# A nanobody against 4-carboxymuconolactone decarboxylase, mutation by mutation

A lysine on a helix near the target's N-terminus stood out at this site. The starting nanobody met it with aromatic packing, a hydrogen bond and a salt bridge. The target was a bacterial 4-carboxymuconolactone decarboxylase, and the site was mostly helical. Every structure and outcome here was computed, and none was measured.

Target sequence: MTDEERYKQGIAVRRKVLGDAHVDRSLQGLSPLNEEFQNFISRYAWGETWTRPGLNHHTRSMITIAMLIALNREAELKMHLRAAFNNGVTRDELKELIMHSALYCGLPAANATMHLAQQVFDEMDAAGSE

Starting nanobody: QVQLQESGGGLVQAGGSLRLSCAASGSISNIDFMGWYRQAPGKQRELVAHSTSGGSTEYADSVKGRFTISRDNAKNTVYLQMNSLKPEDTAVYYCNAWRLGDDNRGYDYWGQGTQVTVSS

Predicted structure:
Amino acid sequence: MTDEERYKQGIAVRRKVLGDAHVDRSLQGLSPLNEEFQNFISRYAWGETWTRPGLNHHTRSMITIAMLIALNREAELKMHLRAAFNNGVTRDELKELIMHSALYCGLPAANATMHLAQQVFDEMDAAGSE
Amino acid sequence: QVQLQESGGGLVQAGGSLRLSCAASGSISNIDFMGWYRQAPGKQRELVAHSTSGGSTEYADSVKGRFTISRDNAKNTVYLQMNSLKPEDTAVYYCNAWRLGDDNRGYDYWGQGTQVTVSS
């Protein structure tokens, strides 16, 4: 696979997983500071890892969220909670994931995640009402 | 499956302009990238410009500021406006469409190419 092909797969998979609006904002926000880093993300996170056939995107999304809870990465966690629905994850599955995370990540991390999930659900419900 | 039909090539004097167009037909759902590559004699094929379905564009450094890509998603057509042409732009220009398959692999489709010749 060529570097150009890896990039194209990366951009296309990133859109499929995170949504077009997210990717459009990232591309519009390119600068000399971040361009190489964004290209690295597109090629190797999305073009190489998320394209592997061993786990489907639903499972990868759930695993990613679990790791972000444990790492306390709130901005990325909120982004992936929203993106979960592009990957076939349901609200009930997110609830179960957060409940399970309390056991292994601790109640403060799980509680913070519950608040972020509520924000995401509220934002989605408000957008759908229009 | 996907067929690409190019038009707009030809002979032009240095400093001139050409507009290439390429229409995709056939089984064309979800084309993720459309764009233009070129190949001069004795050189490797290189990207000139491409556009995503969302409107994001990328250009080769050698054409930035002179070439403009645009895309009409309703017609599955991409255009390349080439201004301030130089003899170095002389090449066969190929339309390309690229889509992500359900296996998360890329699939390329190519036009037959159109000659652009820029005389000094």
């Amino acid at each position: 696979m060529t570097d150009e092909e890896r990039y194209k797969q990366g951009i296309a998979v990133r859109r499929k997983v995170l949504g077009d609006a997210h990717v459009d904002r990232s591309l519009q926000g390119l600068s000399p500071l971040n361009e190489e880093f964004q290209n690295f993300i597109s090629r190797y996170a999305w073009g190489e890892t998320w394209t592997r056939p061993g786990l489907n995107h639903h499972t990868r999304s759930m695993i990613t969220i679990a790791m972000l809870i444990a790492l306390n990465r709130e901005a990325e966690l909120k982004m992936h909670l929203r993106a979960a629905f592009n990957n076939g994850v349901t609200r009930d599955e997110l609830k179960e994931l957060i409940m399970h995370s309390a056991l292994y990540c601790g109640l403060p991390a799980a509680n913070a995640t519950m608040h972020l999930a509520q924000q995401v659900f509220d934002e989605m419900d408000a957008a759908g009402s229009e | 499956q996907v067929q690409l039909q190019e038009s707009g090539g030809g002979l032009v004097q240095a400093g001139g302009s050409l507009r290439l167009s390429c229409a995709a037909s056939g089984s064309i759902s979800n084309i993720d990238f459309m764009g233009w590559y070129r190949q001069a004699p004795g050189k490797q094929r290189e990207l000139v410009a491409h556009s995503t379905s969302g409107g994001s564009t990328e250009y080769a450094d050698s054409v930035k500021g002179r070439f403009t890509i645009s895309r009409d998603n309703a017609k599955n057509t991409v255009y390349l406006q080439m201004n301030s042409l130089k003899p170095e732009d002389t090449a066969v220009y190929y339309c390309n469409a690229w889509r992500l398959g359900d296996d998360n692999r890329g699939y390329d489709y190519w036009g037959q190419g159109t000659q652009v010749t820029v005389s000094s």

Residues are numbered sequentially along each chain, without an antibody numbering scheme. The lysine was the target's Lys8, and the binder's Phe33, Tyr37, Trp98 and Asp108 surrounded it. Each trial made one mutation in the reference, meaning the best design up to that point.

## Trial 1: Asp32 to Gln

The binder's Asp32, in CDR1, rested against the target's Ala12. With Gln there, the predicted grip on the target loosened. Gln kept the same contact, so the contacts did not explain the decline. The starting design remained the reference.

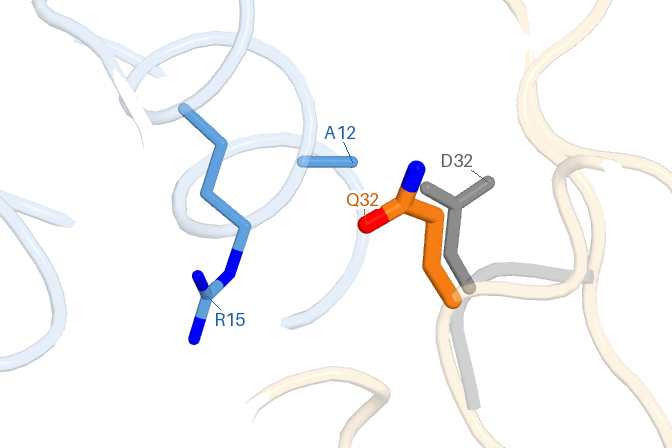
Asp32 to Gln beside Ala12 and Arg15, with the old side chain gray, the new one orange and target residues blue. Throughout, dashed lines are the polar contacts of just the one model drawn; the text counts only contacts that most of the models share.

## Trial 2: Gly106 to Pro

The binder's Gly106, in CDR3, made a backbone hydrogen bond to the target's Gln9. Taken on its own, Pro appeared to disfavor binding in the model and was dropped. The variant could not be placed reliably on the target. Proline restricts the backbone and lacks an amide hydrogen, so it may have prevented a loop shape that glycine allowed.

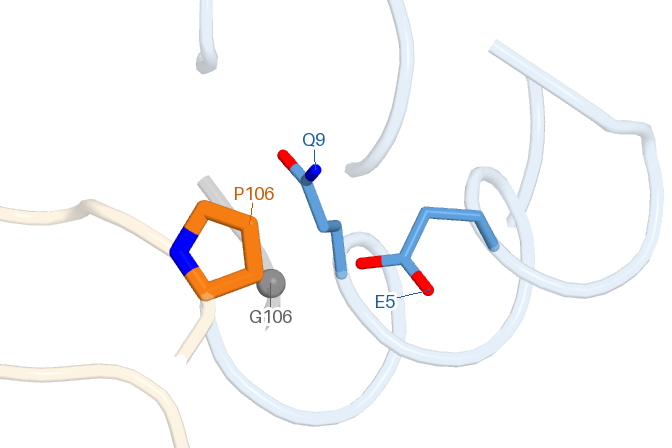
Gly106 to Pro, with the target's Glu5 and Gln9.

## Trial 3: Ser56 to Phe

The binder's Ser56, in CDR2, only grazed the target's Arg15 and Leu27. With Phe in its place, binding was predicted to be far better. The ring lay against the target's Leu27 and Leu30, while the binder's Glu58 gained packing and a hydrogen bond with the target's Tyr7. Phe probably covered a hydrophobic patch that serine was too small and polar to use. This variant became the reference.

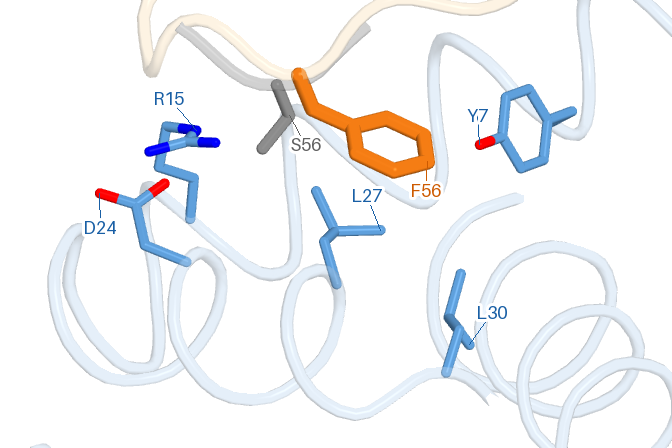
Ser56 to Phe, with the target's Tyr7, Arg15, Asp24, Leu27 and Leu30.

## Trial 4: Phe56 to Gly

Next, the binder's Phe56, which lay on the target's Leu27 and Leu30, became Gly. The outcome was a large predicted loss of binding. Gly made no lasting contact with the target. Together with the serine result, this suggested that nonpolar bulk was what mattered here, and Phe56 stayed.

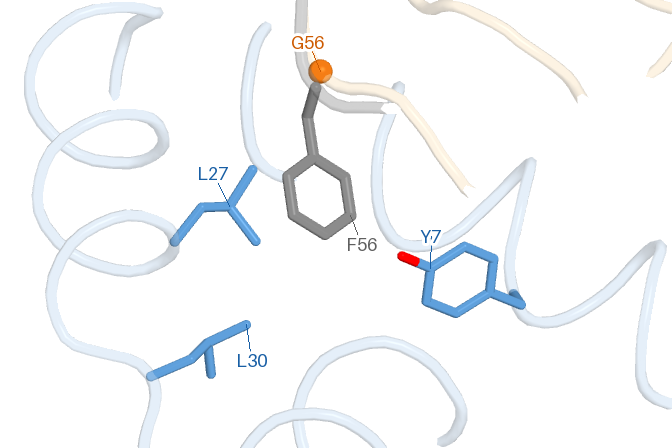
Phe56 to Gly, with the target's Tyr7, Leu27 and Leu30.

## Trial 5: Ser53 to Leu

The binder's Ser53, in CDR2, just brushed the target's Arg15. The variant carrying Leu outperformed the reference in predicted binding. Leu itself had no persistent target contact, but the binder's Asn104, over in CDR3, gained a backbone hydrogen bond to the target's Gln9. The benefit may have been indirect, through a small adjustment of the loops. The reference now carried both Leu53 and Phe56.

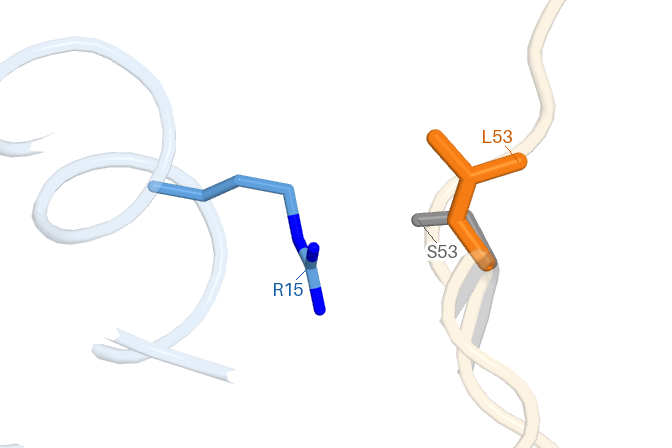
Ser53 to Leu, with the target's Arg15.

## Trial 6: Arg105 to Asp

The binder's Arg105, in CDR3, made only glancing contact with the target's Gln9. With Asp, the modelled grip loosened sharply, and the mutation was discarded. No dependable binding position emerged. So light a contact could hardly account for the loss, and arginine may instead have supported the loop's shape or charge balance.

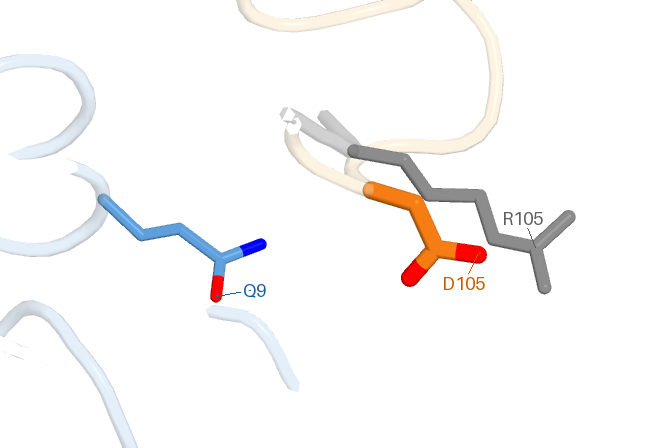
Arg105 to Asp, with the target's Gln9.

## Trial 7: Phe33 to Tyr

The binder's Phe33, in CDR1, nestled against the target's Tyr7, Lys8 and Ile11. By itself, Tyr appeared to disfavor binding strongly in the prediction, so Phe stayed. The model found no convincing arrangement for the complex. Tyr adds only a hydroxyl, which suggested a closely fitted space with little room for an extra polar atom.

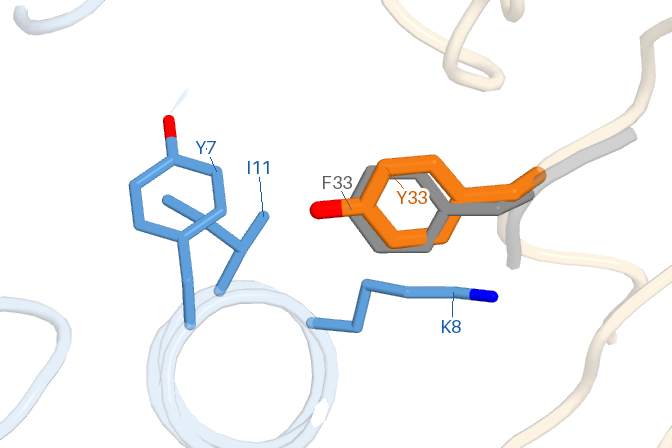
Phe33 to Tyr, with the target's Tyr7, Lys8 and Ile11.

## Trial 8: Gly106 to Ser

The binder's Gly106, hydrogen-bonded through its backbone to the target's Gln9, was changed to Ser. Binding was expected to be poorer, and the reference stood. Ser only skimmed Gln9, and the backbone bond from the binder's Asn104 to that residue also disappeared. As with proline, the loop seemed to need glycine's small size or backbone freedom.

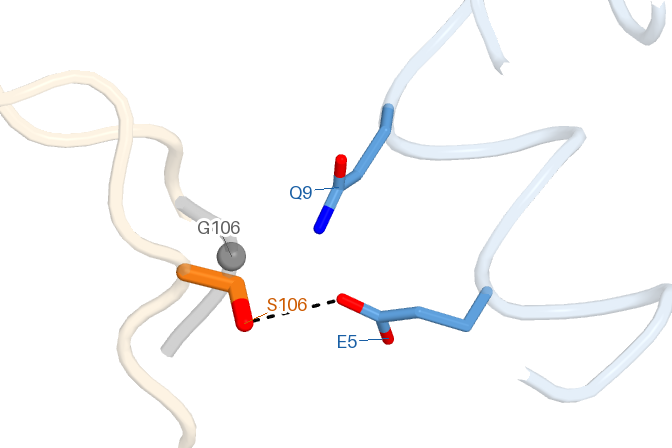
Gly106 to Ser, with the target's Glu5 and Gln9.

## Trial 9: Phe33 to Leu

Leu replaced the binder's Phe33, the ring against the target's Tyr7, Lys8 and Ile11. The result was a large loss of computed binding, and Leu was not kept.

Leu reached only Lys8, and the nanobody shifted on the target. The binder's Tyr37 lost its hydrogen bonds to the target's Glu4 and Lys8. The binder's Asp32 left the target's Ala12 for a salt bridge with Lys16, and the binder's Phe56 picked up the target's Ile11 and Arg15. The flat ring had probably set the position of the whole interface, which hydrophobicity alone could not do.

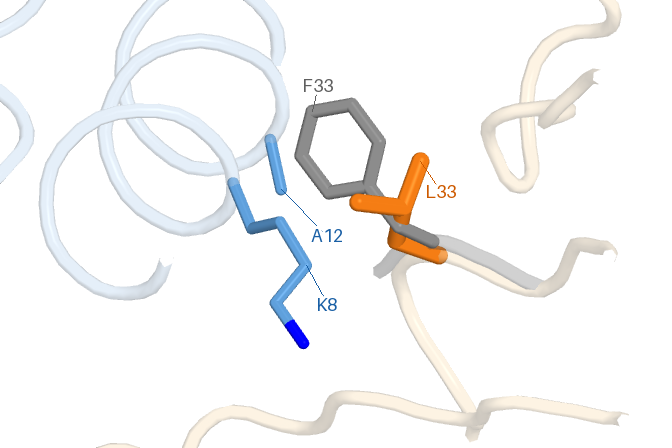
Phe33 to Leu, with the target's Lys8 and Ala12 and the old binder laid onto the new pose.

## Trial 10: Leu100 to Gly

The binder's Leu100, in CDR3, covered the target's Ala12 and Val13. The Gly variant fell far short of the reference in predicted binding and was set aside. Its placement on the target was uncertain. Removing the side chain presumably uncovered this small nonpolar patch, and may also have made the loop floppier.

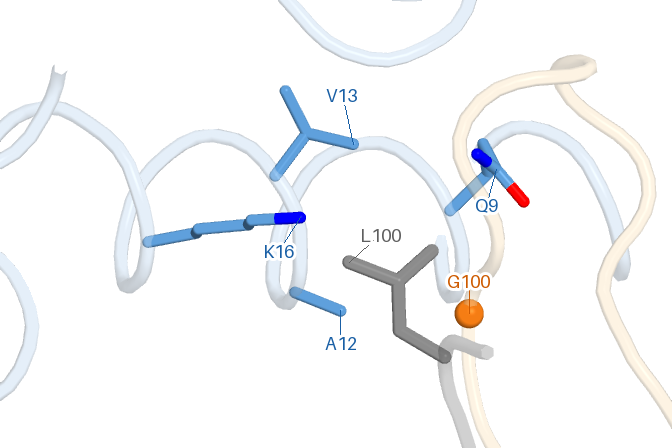
Leu100 to Gly, laid onto the earlier design's pose, with the target's Gln9, Ala12, Val13 and Lys16.

## Trial 11: Gly54 to Asn

The binder's Gly54, in CDR2, lightly touched the target's Arg15 and Asp24. With Asn, the predicted grip weakened greatly, so Gly stayed. Asn packed against Arg15 and hydrogen-bonded to it, but contacts vanished elsewhere: binder Asp32 with target Ala12, binder Phe33 with target Tyr7, and the binder's Asn104 backbone with target Gln9. Making room for a side chain probably disturbed the wider fit by more than the new bond was worth.

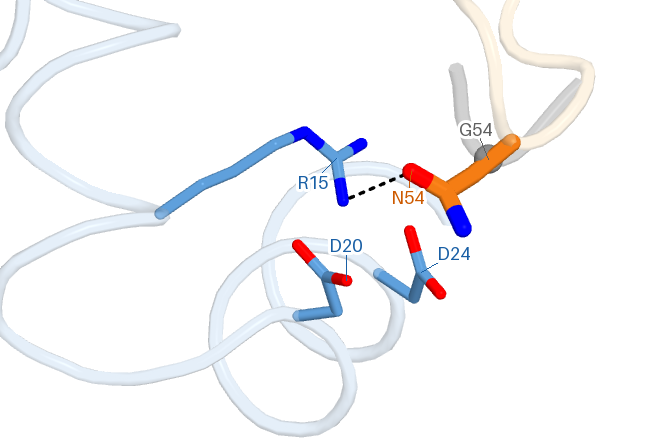
Gly54 to Asn, with the target's Arg15, Asp20 and Asp24.

## Trial 12: Leu100 to Asn

The binder's Leu100, lying over the target's Ala12 and Val13, became Asn, which is similar in size but polar. In isolation, this appeared to work against binding in the model, and it was not adopted.

Asn kept Ala12, lost Val13 and hydrogen-bonded to the target's Gln9 and Lys16. The binder's Gly101 backbone also bonded to Lys16, and its Asn104 to the target's His57. Exposed hydrogen bonds compete with water, so these probably did not repay the lost nonpolar packing.

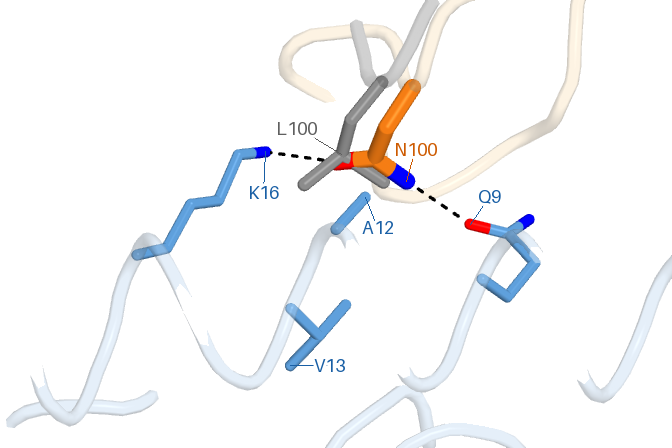
Leu100 to Asn, with the target's Gln9, Ala12, Val13 and Lys16.

## Trial 13: Arg105 to Thr

Thr replaced the binder's Arg105, which scarcely met the target's Gln9. Binding was predicted to be much poorer, and Arg was retained. Thr touched Gln9 just as lightly, and the binder's Asn104 gained a hydrogen bond to the target's His57, so the contacts offered no explanation. Since neutral Thr and acidic Asp both fared badly, arginine's length or positive charge seemed to matter.

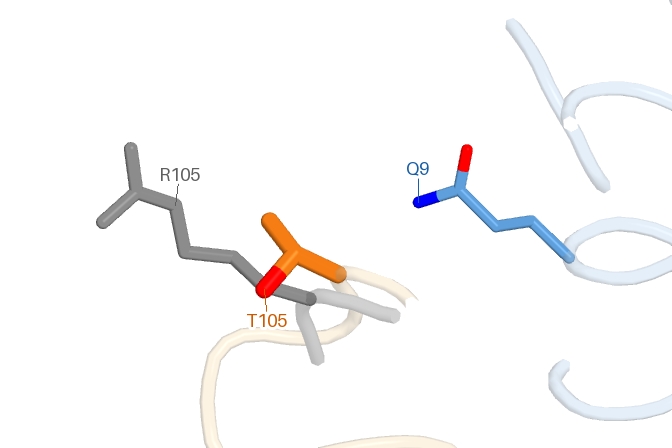
Arg105 to Thr, with the target's Gln9.

## Trial 14: His50 to Asp

The binder's His50, in CDR2, was in faint contact with the target's Lys8. The outcome of Asp here was a loss of predicted binding, leaving the reference unchanged. Asp formed a salt bridge with Lys8, but the binder's Tyr37 stopped packing against the target's Glu4, and the binder's Glu58 lost its hold on the target's Tyr7. Those losses, and perhaps the cost of stripping water from a carboxylate, likely outweighed the ion pair.

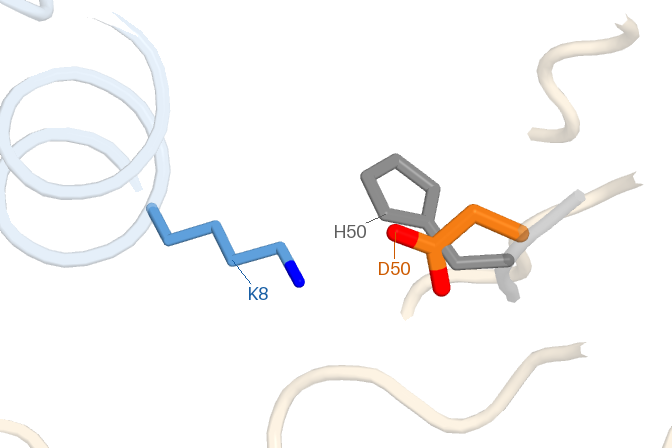
His50 to Asp, with the target's Lys8.

## Trial 15: Leu100 to Trp

The binder's Leu100, on the target's Ala12 and Val13, was enlarged to Trp. This variant underperformed the reference in modelled binding and was dropped. Trp kept both contacts and added the target's Gln9 and Thr51. However, the binder's Tyr37 lost its hydrogen bond to the target's Lys8, and the binder's Asn104 lost those to the target's Gln9 and Lys16. The indole seemed to cover the patch at the price of displacing other residues.

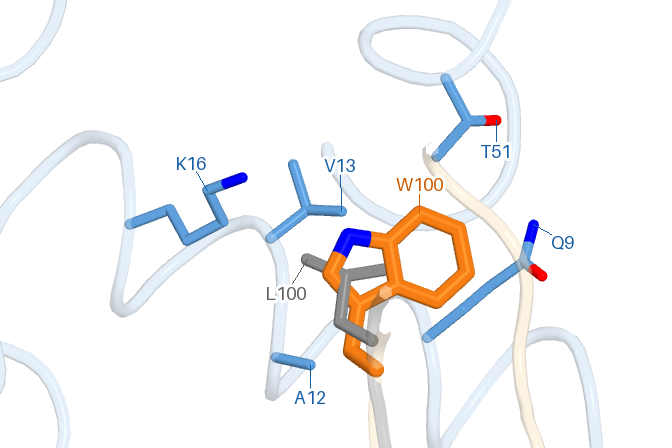
Leu100 to Trp, with the target's Gln9, Ala12, Val13, Lys16 and Thr51.

## Trial 16: Phe33 to Met

The binder's Phe33, seated on the target's Tyr7, Lys8 and Ile11, became Met. The computed grip loosened markedly, and Phe stayed. The variant gave no trustworthy model of the complex. Met is nonpolar but flexible and, like Leu, probably could not reproduce the ring's rigid, flat face.

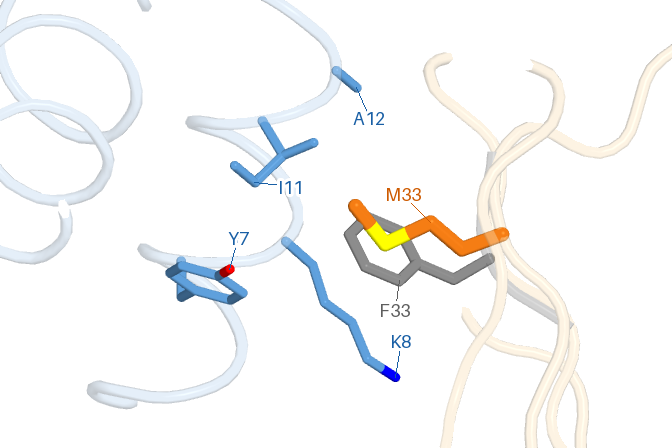
Phe33 to Met, with the target's Tyr7, Lys8, Ile11 and Ala12.

## Trial 17: Leu100 to Ala

The binder's Leu100, which spanned the target's Ala12 and Val13, was shortened to Ala. On its own, this mutation was predicted to disfavor binding heavily, and Leu was kept. As with Gly, the position of the nanobody was left in doubt. The smallest residues cost more than Asn or Trp, suggesting that reaching the helix came first, with leucine's shape and nonpolar surface giving the best fit.

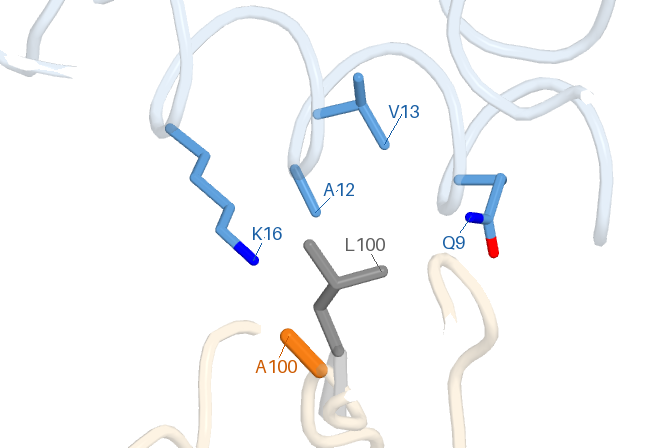
Leu100 to Ala, laid onto the earlier design's pose, with the target's Gln9, Ala12, Val13 and Lys16.

## Trial 18: Phe33 to Asp

Asp replaced the binder's Phe33, bringing a negative charge to where the ring met the target's Tyr7, Lys8 and Ile11. Binding was expected to be far poorer, and the reference stood. No reliable placement was found. Any attraction to Lys8 apparently could not make up for losing the ring and putting a charge against nonpolar surface.

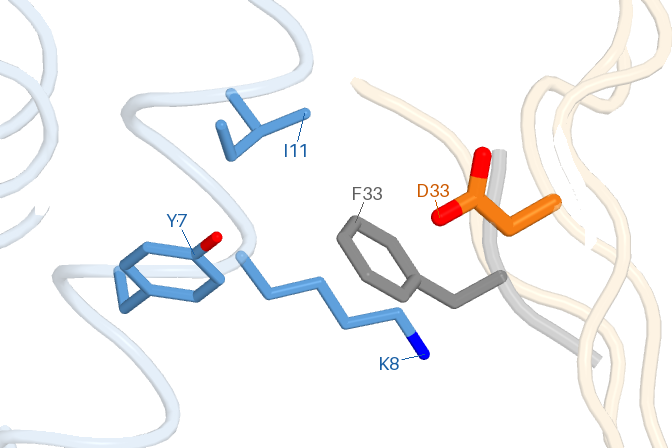
Phe33 to Asp, with the target's Tyr7, Lys8 and Ile11.

## The final design

The best design overall carried Ser53 to Leu and Ser56 to Phe. It was predicted to bind far better than the starting nanobody, and its interface was modelled with confidence.

Final nanobody: QVQLQESGGGLVQAGGSLRLSCAASGSISNIDFMGWYRQAPGKQRELVAHSTLGGFTEYADSVKGRFTISRDNAKNTVYLQMNSLKPEDTAVYYCNAWRLGDDNRGYDYWGQGTQVTVSS

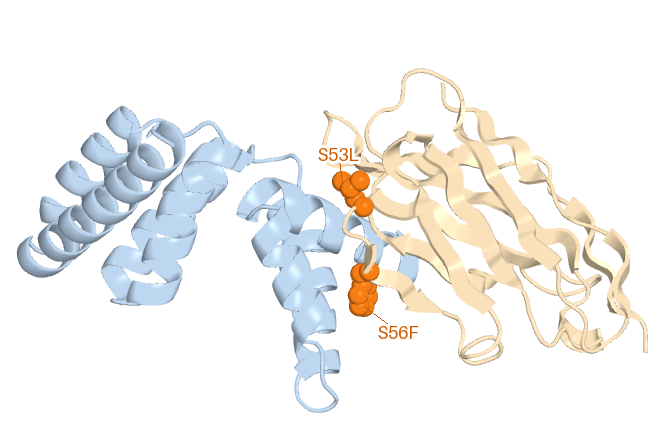
The whole final complex, with the target pale blue, the binder pale orange and the side chains that differ from the start as orange spheres.

## What this target wants from a binder

The predictions favored well-fitted nonpolar side chains at three binder positions. Position 33 needed Phe against the target's Tyr7, Lys8 and Ile11, and even Tyr was a poor substitute. Position 56 did best with Phe over the target's Leu27 and Leu30, and position 100 with Leu over the target's Ala12 and Val13.

Around these, the predictions favored Gly at binder positions 54 and 106, along with Asp32, His50, Leu53 and Arg105, although direct contacts explained little about those last four. The binder's Tyr37, Glu58 and Asn104 supplied hydrogen bonds and its Trp98 supplied packing, but none was mutated. Nor was its Asp108, which sat near the like charge of the target's Glu5.

The predictions argued against shrinking the nonpolar anchors, oversizing position 100 and replacing either glycine. They also argued against adding a hydrogen bond or salt bridge at the expense of the existing fit.